Edits to a nanobody against a bacterial dehydratase

The target is 3-hydroxydecanoyl-[acyl-carrier-protein] dehydratase from Pseudomonadota.

Target sequence: MLMFDRITHISEGGGASGKGEIIAELDIKPDLWFFNCHFETDPVMPGCLGLDAMWQLIGFHLGWLGGPGRGRALGSGEVKFSGQVTPDAKLLTYRIDLRRVIQRKLYMGIGDGRMDVDGKEIYHAKSLRVGLFTSTENF

Starting nanobody sequence: QLQLVESGGGLVQAGGSLRLSCTASGSPDYMGWFRQGPGKEREFVAVIRWSGGSTYYVDSVKGRFTISRDNAKNTLYLQMNSLKSEDTAVYYCAAFSFSRGEFDIYWGKGTRVTVSS

All structures here, and all verdicts on whether an edit helps, harms or maintains binding, are computed rather than measured.

The first mutant applies Phe96His+Ile105Val to the starting nanobody, which serves as the reference until something improves on it. Phe96 lies against target Phe60 and Gly63, and Ile105 against target Gly63, Pro68 and Leu132. The mutant is predicted to bind far worse and has no reliable pose. Polar histidine may suit this nonpolar patch poorly, though the edits cannot be separated.

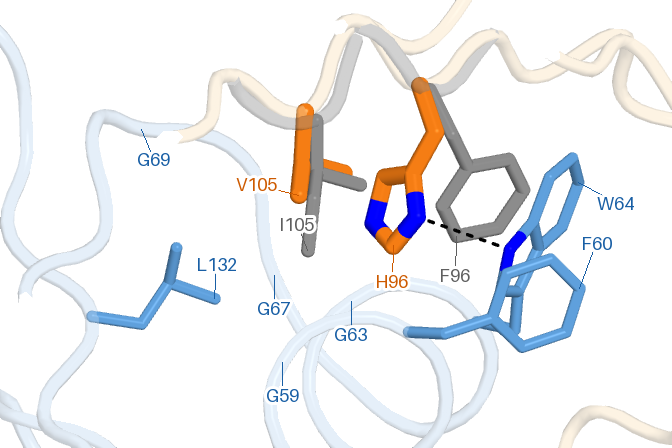
Phe96His+Ile105Val near target Phe60, Gly63 and Leu132, with old side chains gray, new ones orange and target residues blue. Dashes in these pictures mark polar contacts in a single prediction; a bond that most other predictions lack is treated as absent in the text.

Asp29Ala+Phe98Val changes two residues that touch target Leu2, with Phe98 also reaching target Phe4, Gln56 and Phe60. The pair is computed to be strongly unfavorable. No dependable complex emerges, perhaps because valine is too short to span the surface the ring covers.

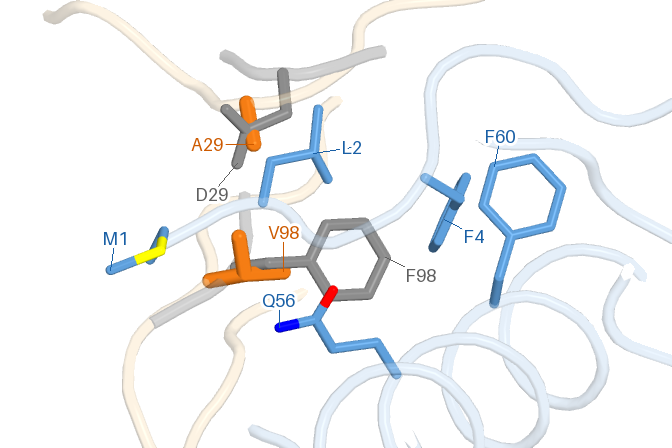
Asp29Ala+Phe98Val beside target Leu2, Phe4, Gln56 and Phe60.

Phe98Lys+Asp104Ile replaces the same ring along with Asp104, which forms a salt bridge with target Arg70. This is predicted to be highly deleterious, and the binder's placement becomes uncertain. Burying a charge among nonpolar residues is probably costly, as losing the bridge may be.

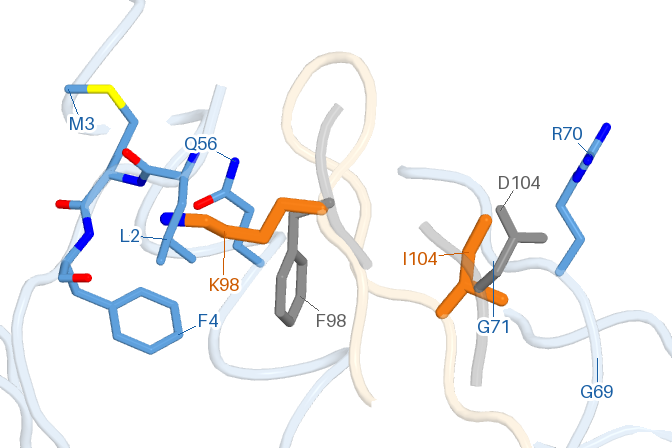
Phe98Lys+Asp104Ile laid onto the reference pose, near target Leu2, Phe4 and Arg70.

In Tyr30His+Ile105His, the original tyrosine contacts target Leu2, Phe4 and Phe60 and hydrogen-bonds to the target backbone at Asp5 and Arg6. The isoleucine sits by target Pro68 and Leu132. The mutant is predicted to bind much worse. Its contacts cannot be assigned, but both sites plausibly need something more hydrophobic than histidine.

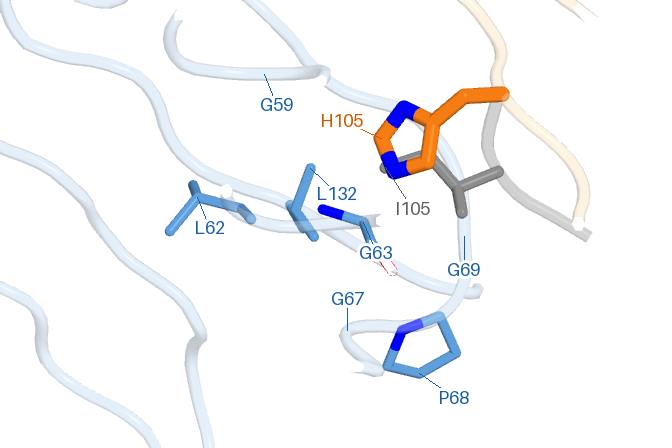
Ile105His among target Gly63, Pro68 and Leu132.

Phe98Gly+Glu102Asp alters the ring beside target Leu2 and the glutamate paired with target Arg72. Together the edits are computed to be very unfavorable, leaving no trustworthy pose. Glycine likely leaves a cavity and loosens the binder's loop, while the shorter aspartate may reach the arginine less easily.

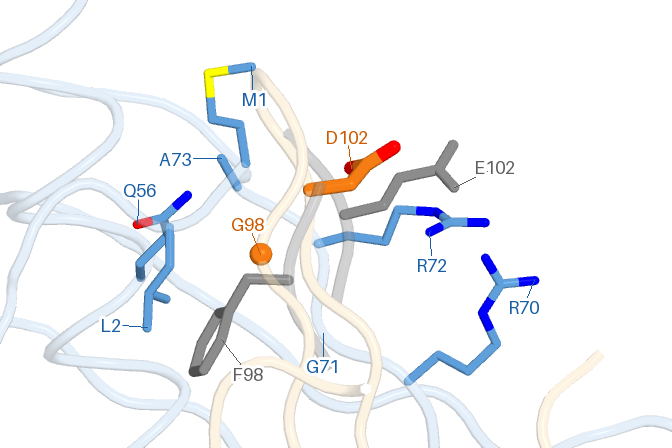
Phe98Gly+Glu102Asp with target Leu2, Gln56 and Arg72.

Arg100Leu+Ile105Leu involves an arginine that forms a salt bridge with target Asp52, and the isoleucine next to target Pro68. The effect is predicted to be neutral, so the reference stands. Leu100 still rests on target Asp52, which gains a hydrogen bond from the backbone of binder Gly101. Leu105 keeps target Gly63 and Leu132 but loses Pro68. The salt bridge appears replaceable.

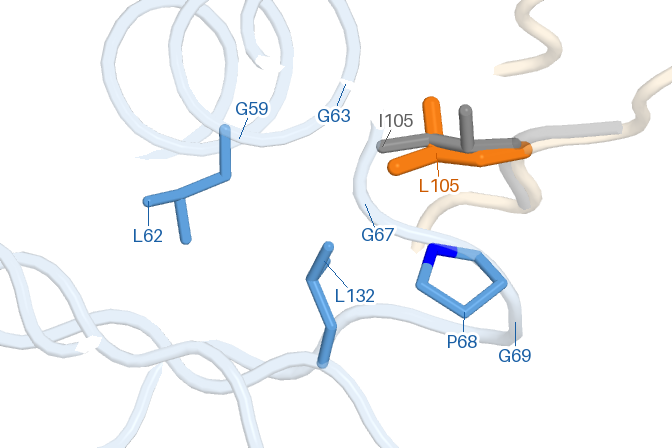
Ile105Leu near target Gly63, Pro68 and Leu132.

In Tyr56Gln+Ile105Thr, the tyrosine lies along the target strand at Thr8, His9 and Ile10, while the isoleucine meets target Leu132. The mutant is predicted to bind far worse. It cannot be placed reliably, possibly because both edits trade packing surface for smaller polar groups.

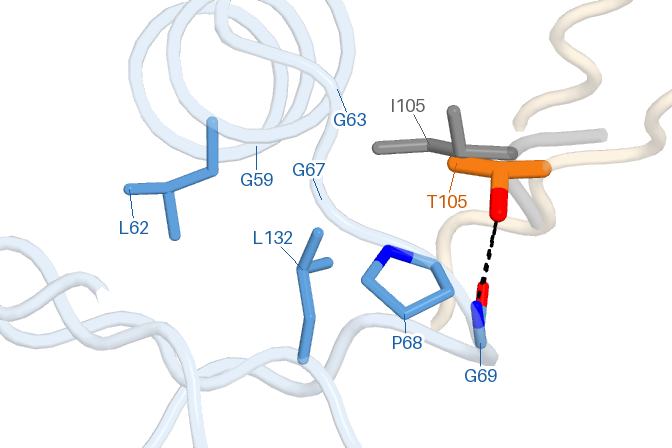
Ile105Thr beside target Gly63, Pro68 and Leu132.

Tyr30Phe+Arg100Asn changes the tyrosine bonded to the target backbone and the arginine paired with target Asp52. The combination is predicted to be neutral and is not kept. Phe30 loses the hydrogen bonds but still contacts target Leu2, Phe4 and Phe60, while Asn100 only grazes target Met1. At binder position 30, packing seems to matter more than the hydroxyl.

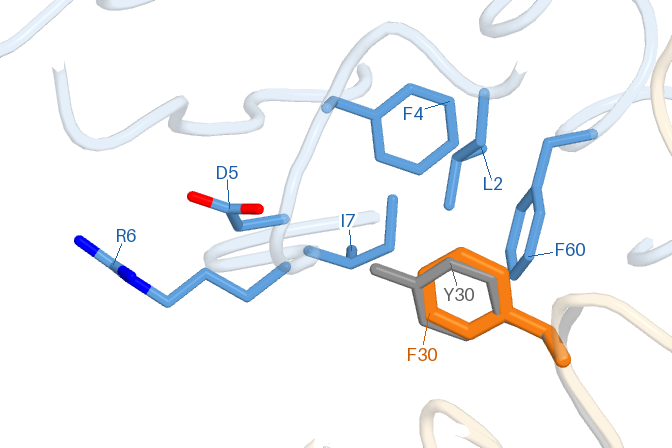
Tyr30Phe with target Leu2, Phe4, Asp5, Arg6 and Phe60.

Tyr56Leu+Phe98Leu exchanges two rings, one on the target strand around His9 and one reaching target Phe4. This is computed to be unfavorable. Leu56 makes only glancing contact with the strand, Leu98 no longer reaches target Phe4, and binder Tyr30 loses its bond to target Arg6. Hydrophobicity without aromatic breadth seems insufficient at one or both sites.

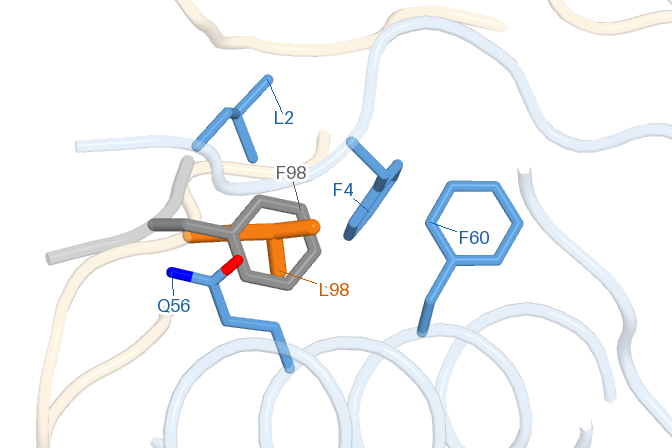
Phe98Leu among target Leu2, Phe4, Gln56 and Phe60.

Arg100His+Phe103Tyr alters the partner of target Asp52 and a phenylalanine seated on target Gly59, Gly71, Val130 and Leu132. The pair is predicted to be deleterious. His100 hydrogen-bonds to target Asp52, while Tyr103 leaves target Gly59 and Leu132 for Trp55, Gln56 and Arg72. The added hydroxyl may push the ring out of its nonpolar seat.

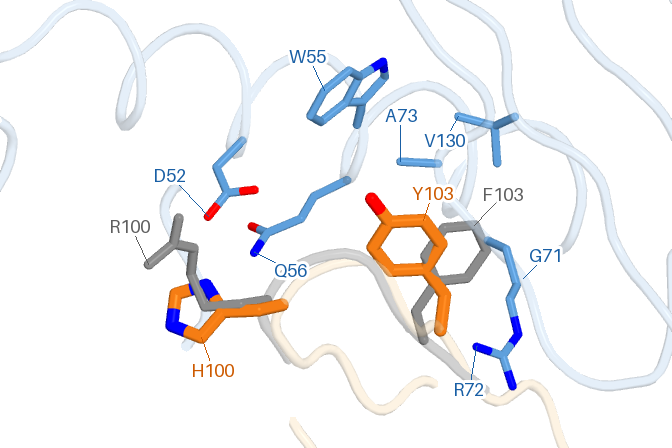
Arg100His+Phe103Tyr near target Asp52, Trp55, Gly71 and Val130.

In Asp29Gln+Arg49Val, both original residues touch target Leu2, and Arg49 also forms a salt bridge with target Asp5. The mutant is predicted to bind much worse, with no settled pose. One possible reason is that valine offers that aspartate no polar partner.

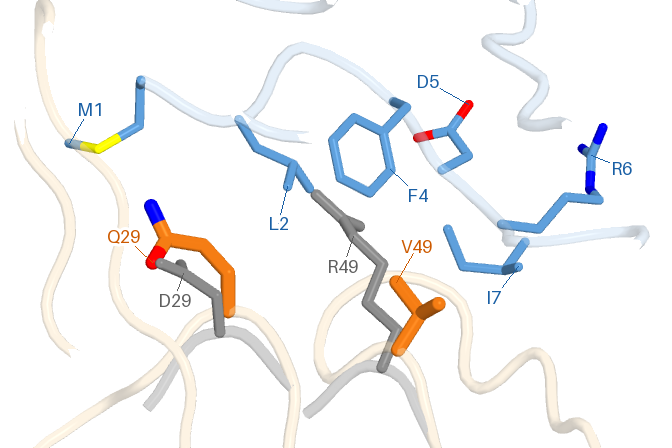
Asp29Gln+Arg49Val beside target Leu2 and Asp5.

Arg100Ile+Ile105Val returns to the residues facing target Asp52 and Leu132. It is predicted to bind better and becomes the reference. Ile100 rests on target Asp52, which again gains a bond from the binder's Gly101 backbone. Val105 keeps the isoleucine's contacts and adds target Gly67, suggesting a snug fit against this glycine-rich loop. Neither edit alone can be credited, but valine's presence here points to Phe96His as the first mutant's likelier problem.

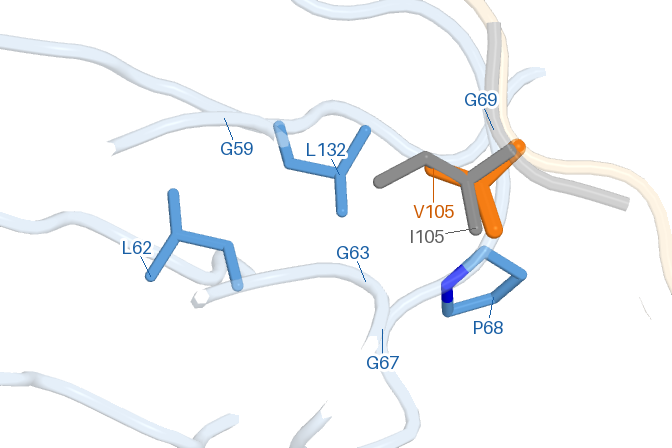
Ile105Val among target Gly63, Gly67, Pro68 and Leu132.

Gly52Arg+Phe96Trp changes a glycine with no consistent target contact and the ring on target Phe60 and Gly63. The edits are computed to be favorable, and both enter the reference. Arg52 forms a salt bridge with target Asp5, although it approaches the like charge of target Lys29. Trp96 extends to target Trp64 and hydrogen-bonds to the backbone of target Phe60. These gains presumably outweigh binder Phe98 losing touch with target Phe4.

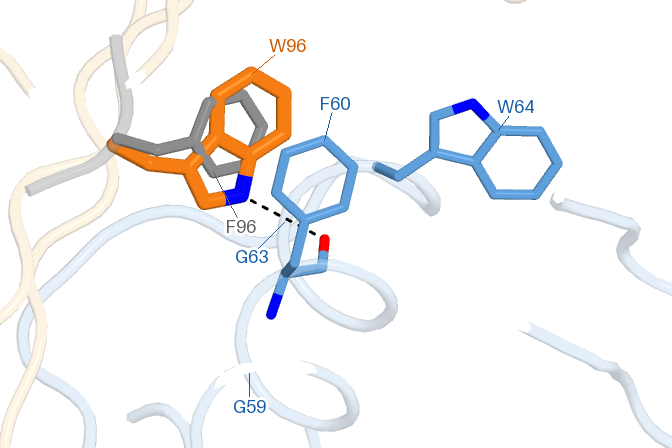
Phe96Trp against target Phe60, Gly63 and Trp64.

Tyr56Trp+Val105Trp replaces the tyrosine along target Thr8 to Ile10 and the valine beside target Gly67 and Pro68. This is predicted to be severely deleterious. No credible pose remains, and a likely explanation is that tryptophan is too bulky, particularly where valine sits close to the target backbone.

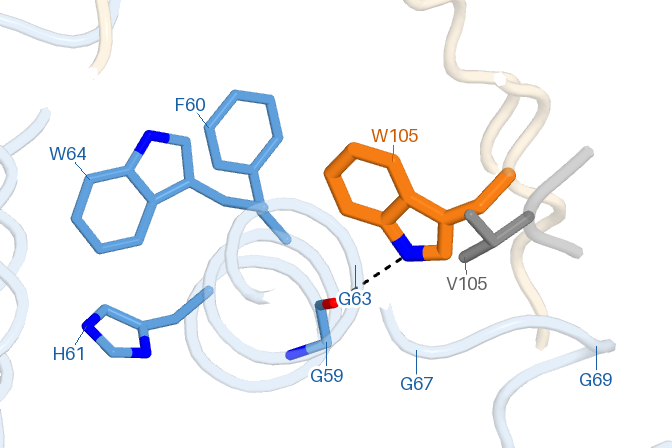
Val105Trp near target Gly63, Trp64, Gly67 and Gly69.

In Arg49Asn+Ile100Tyr, the arginine touches target Leu2 and pairs with Asp5, while the isoleucine now only brushes target Met1 and Asp52. The mutant is predicted to bind better and takes over as the reference. Asn49 hydrogen-bonds to the backbone of target Asp5, and Tyr100 covers target Cys48 and Asp52. Binder Ser54 and Tyr56 gain contacts with target Arg6 and Ile7, respectively. The new ring may fill unused space, while binder Arg52 may make a second positive charge unnecessary.

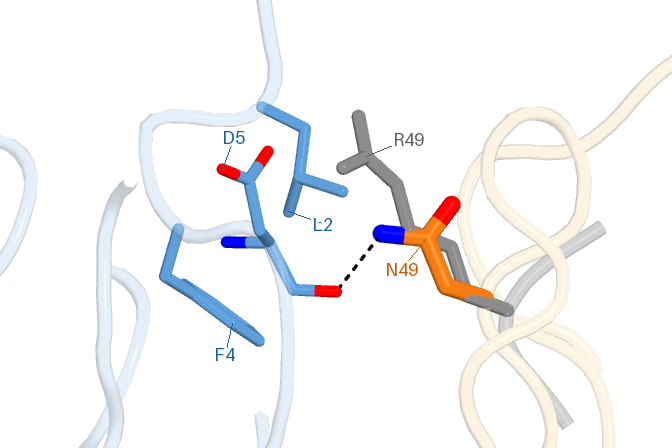
Arg49Asn with target Leu2, Phe4 and Asp5.

Phe98His+Ser99Val alters the ring on target Leu2, Gln56 and Phe60 and a serine lightly touching target Met1, Asp52 and Gln56. The result is computed to be strongly unfavorable. His98 contacts only target Met1, Val99 finds no lasting partner, and bonds to the target backbone at Ile7 and Ile10 disappear. New contacts by binder Glu102 apparently cannot make up for the vacated hydrophobic patch.

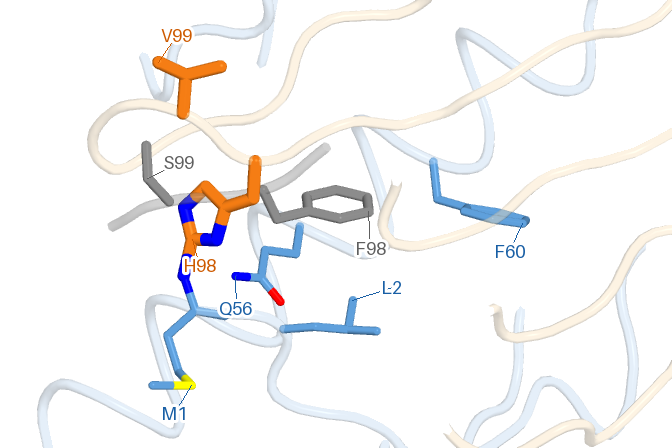
Phe98His+Ser99Val near target Met1, Leu2, Gln56 and Phe60.

Tyr30Met+Asn49Thr changes residues bonded to the target backbone at Ile7 and Asp5, respectively. It is predicted to be neutral, leaving the reference unchanged. Met30 retains contact with target Leu2, Phe4 and Phe60, and Thr49 preserves the asparagine's hydrogen bond. Each replacement seems to do the essential job of its predecessor.

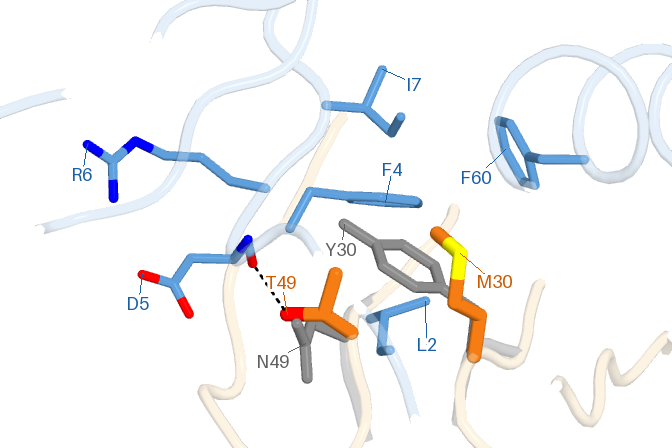
Tyr30Met+Asn49Thr beside target Leu2, Phe4, Asp5 and Phe60.

Asp29Phe+Tyr100Lys replaces the aspartate on target Leu2 and the tyrosine on target Cys48 and Asp52. The mutant is predicted to bind worse. Phe29 shifts to target Met3 and Phe4, and binder Tyr30, Val47 and Tyr56 each lose some packing. Lys100 makes no stable contact despite the nearby target Asp52, suggesting that an opposite charge does not guarantee a salt bridge.

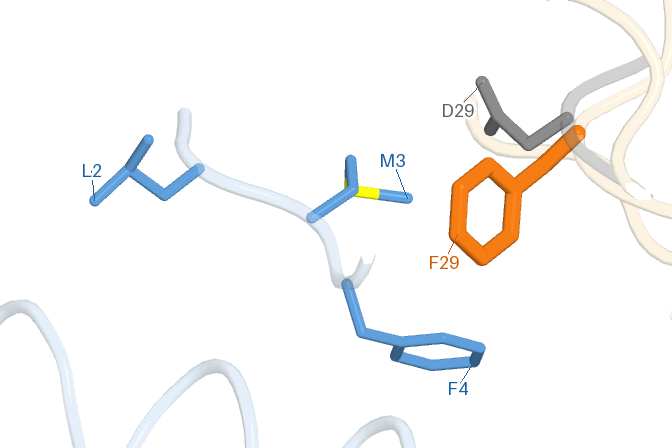
Asp29Phe with target Leu2, Met3 and Phe4.

The best design overall carries Arg49Asn+Gly52Arg+Phe96Trp+Arg100Tyr+Ile105Val and is predicted to bind far better than the starting nanobody.

Final sequence: QLQLVESGGGLVQAGGSLRLSCTASGSPDYMGWFRQGPGKEREFVAVINWSRGSTYYVDSVKGRFTISRDNAKNTLYLQMNSLKSEDTAVYYCAAWSFSYGEFDVYWGKGTRVTVSS

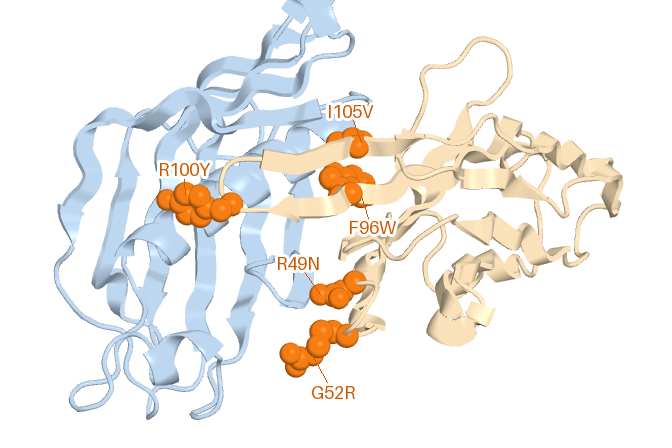
The final complex, with the target pale blue, the binder pale orange and side chains that differ from the start as orange spheres.

The predictions favor a binder that covers the target's nonpolar surface around Leu2, Phe60, Gly63 and Leu132, although paired edits make each position's role an inference. On the binder, that means large rings at Trp96 and Phe98, phenylalanine at 103, tyrosine or another sizeable hydrophobic residue at 30, and a compact aliphatic residue such as valine at 105.

Around this core, they favor binder Tyr56 along the target strand, Tyr100 over target Cys48 and Asp52, and Arg52 with a small hydrogen-bonding residue at 49 facing target Asp5. They argue against histidine in the hydrophobic core, smaller or charged residues at 98, a hydroxyl at 103, and polar or bulky residues at 105.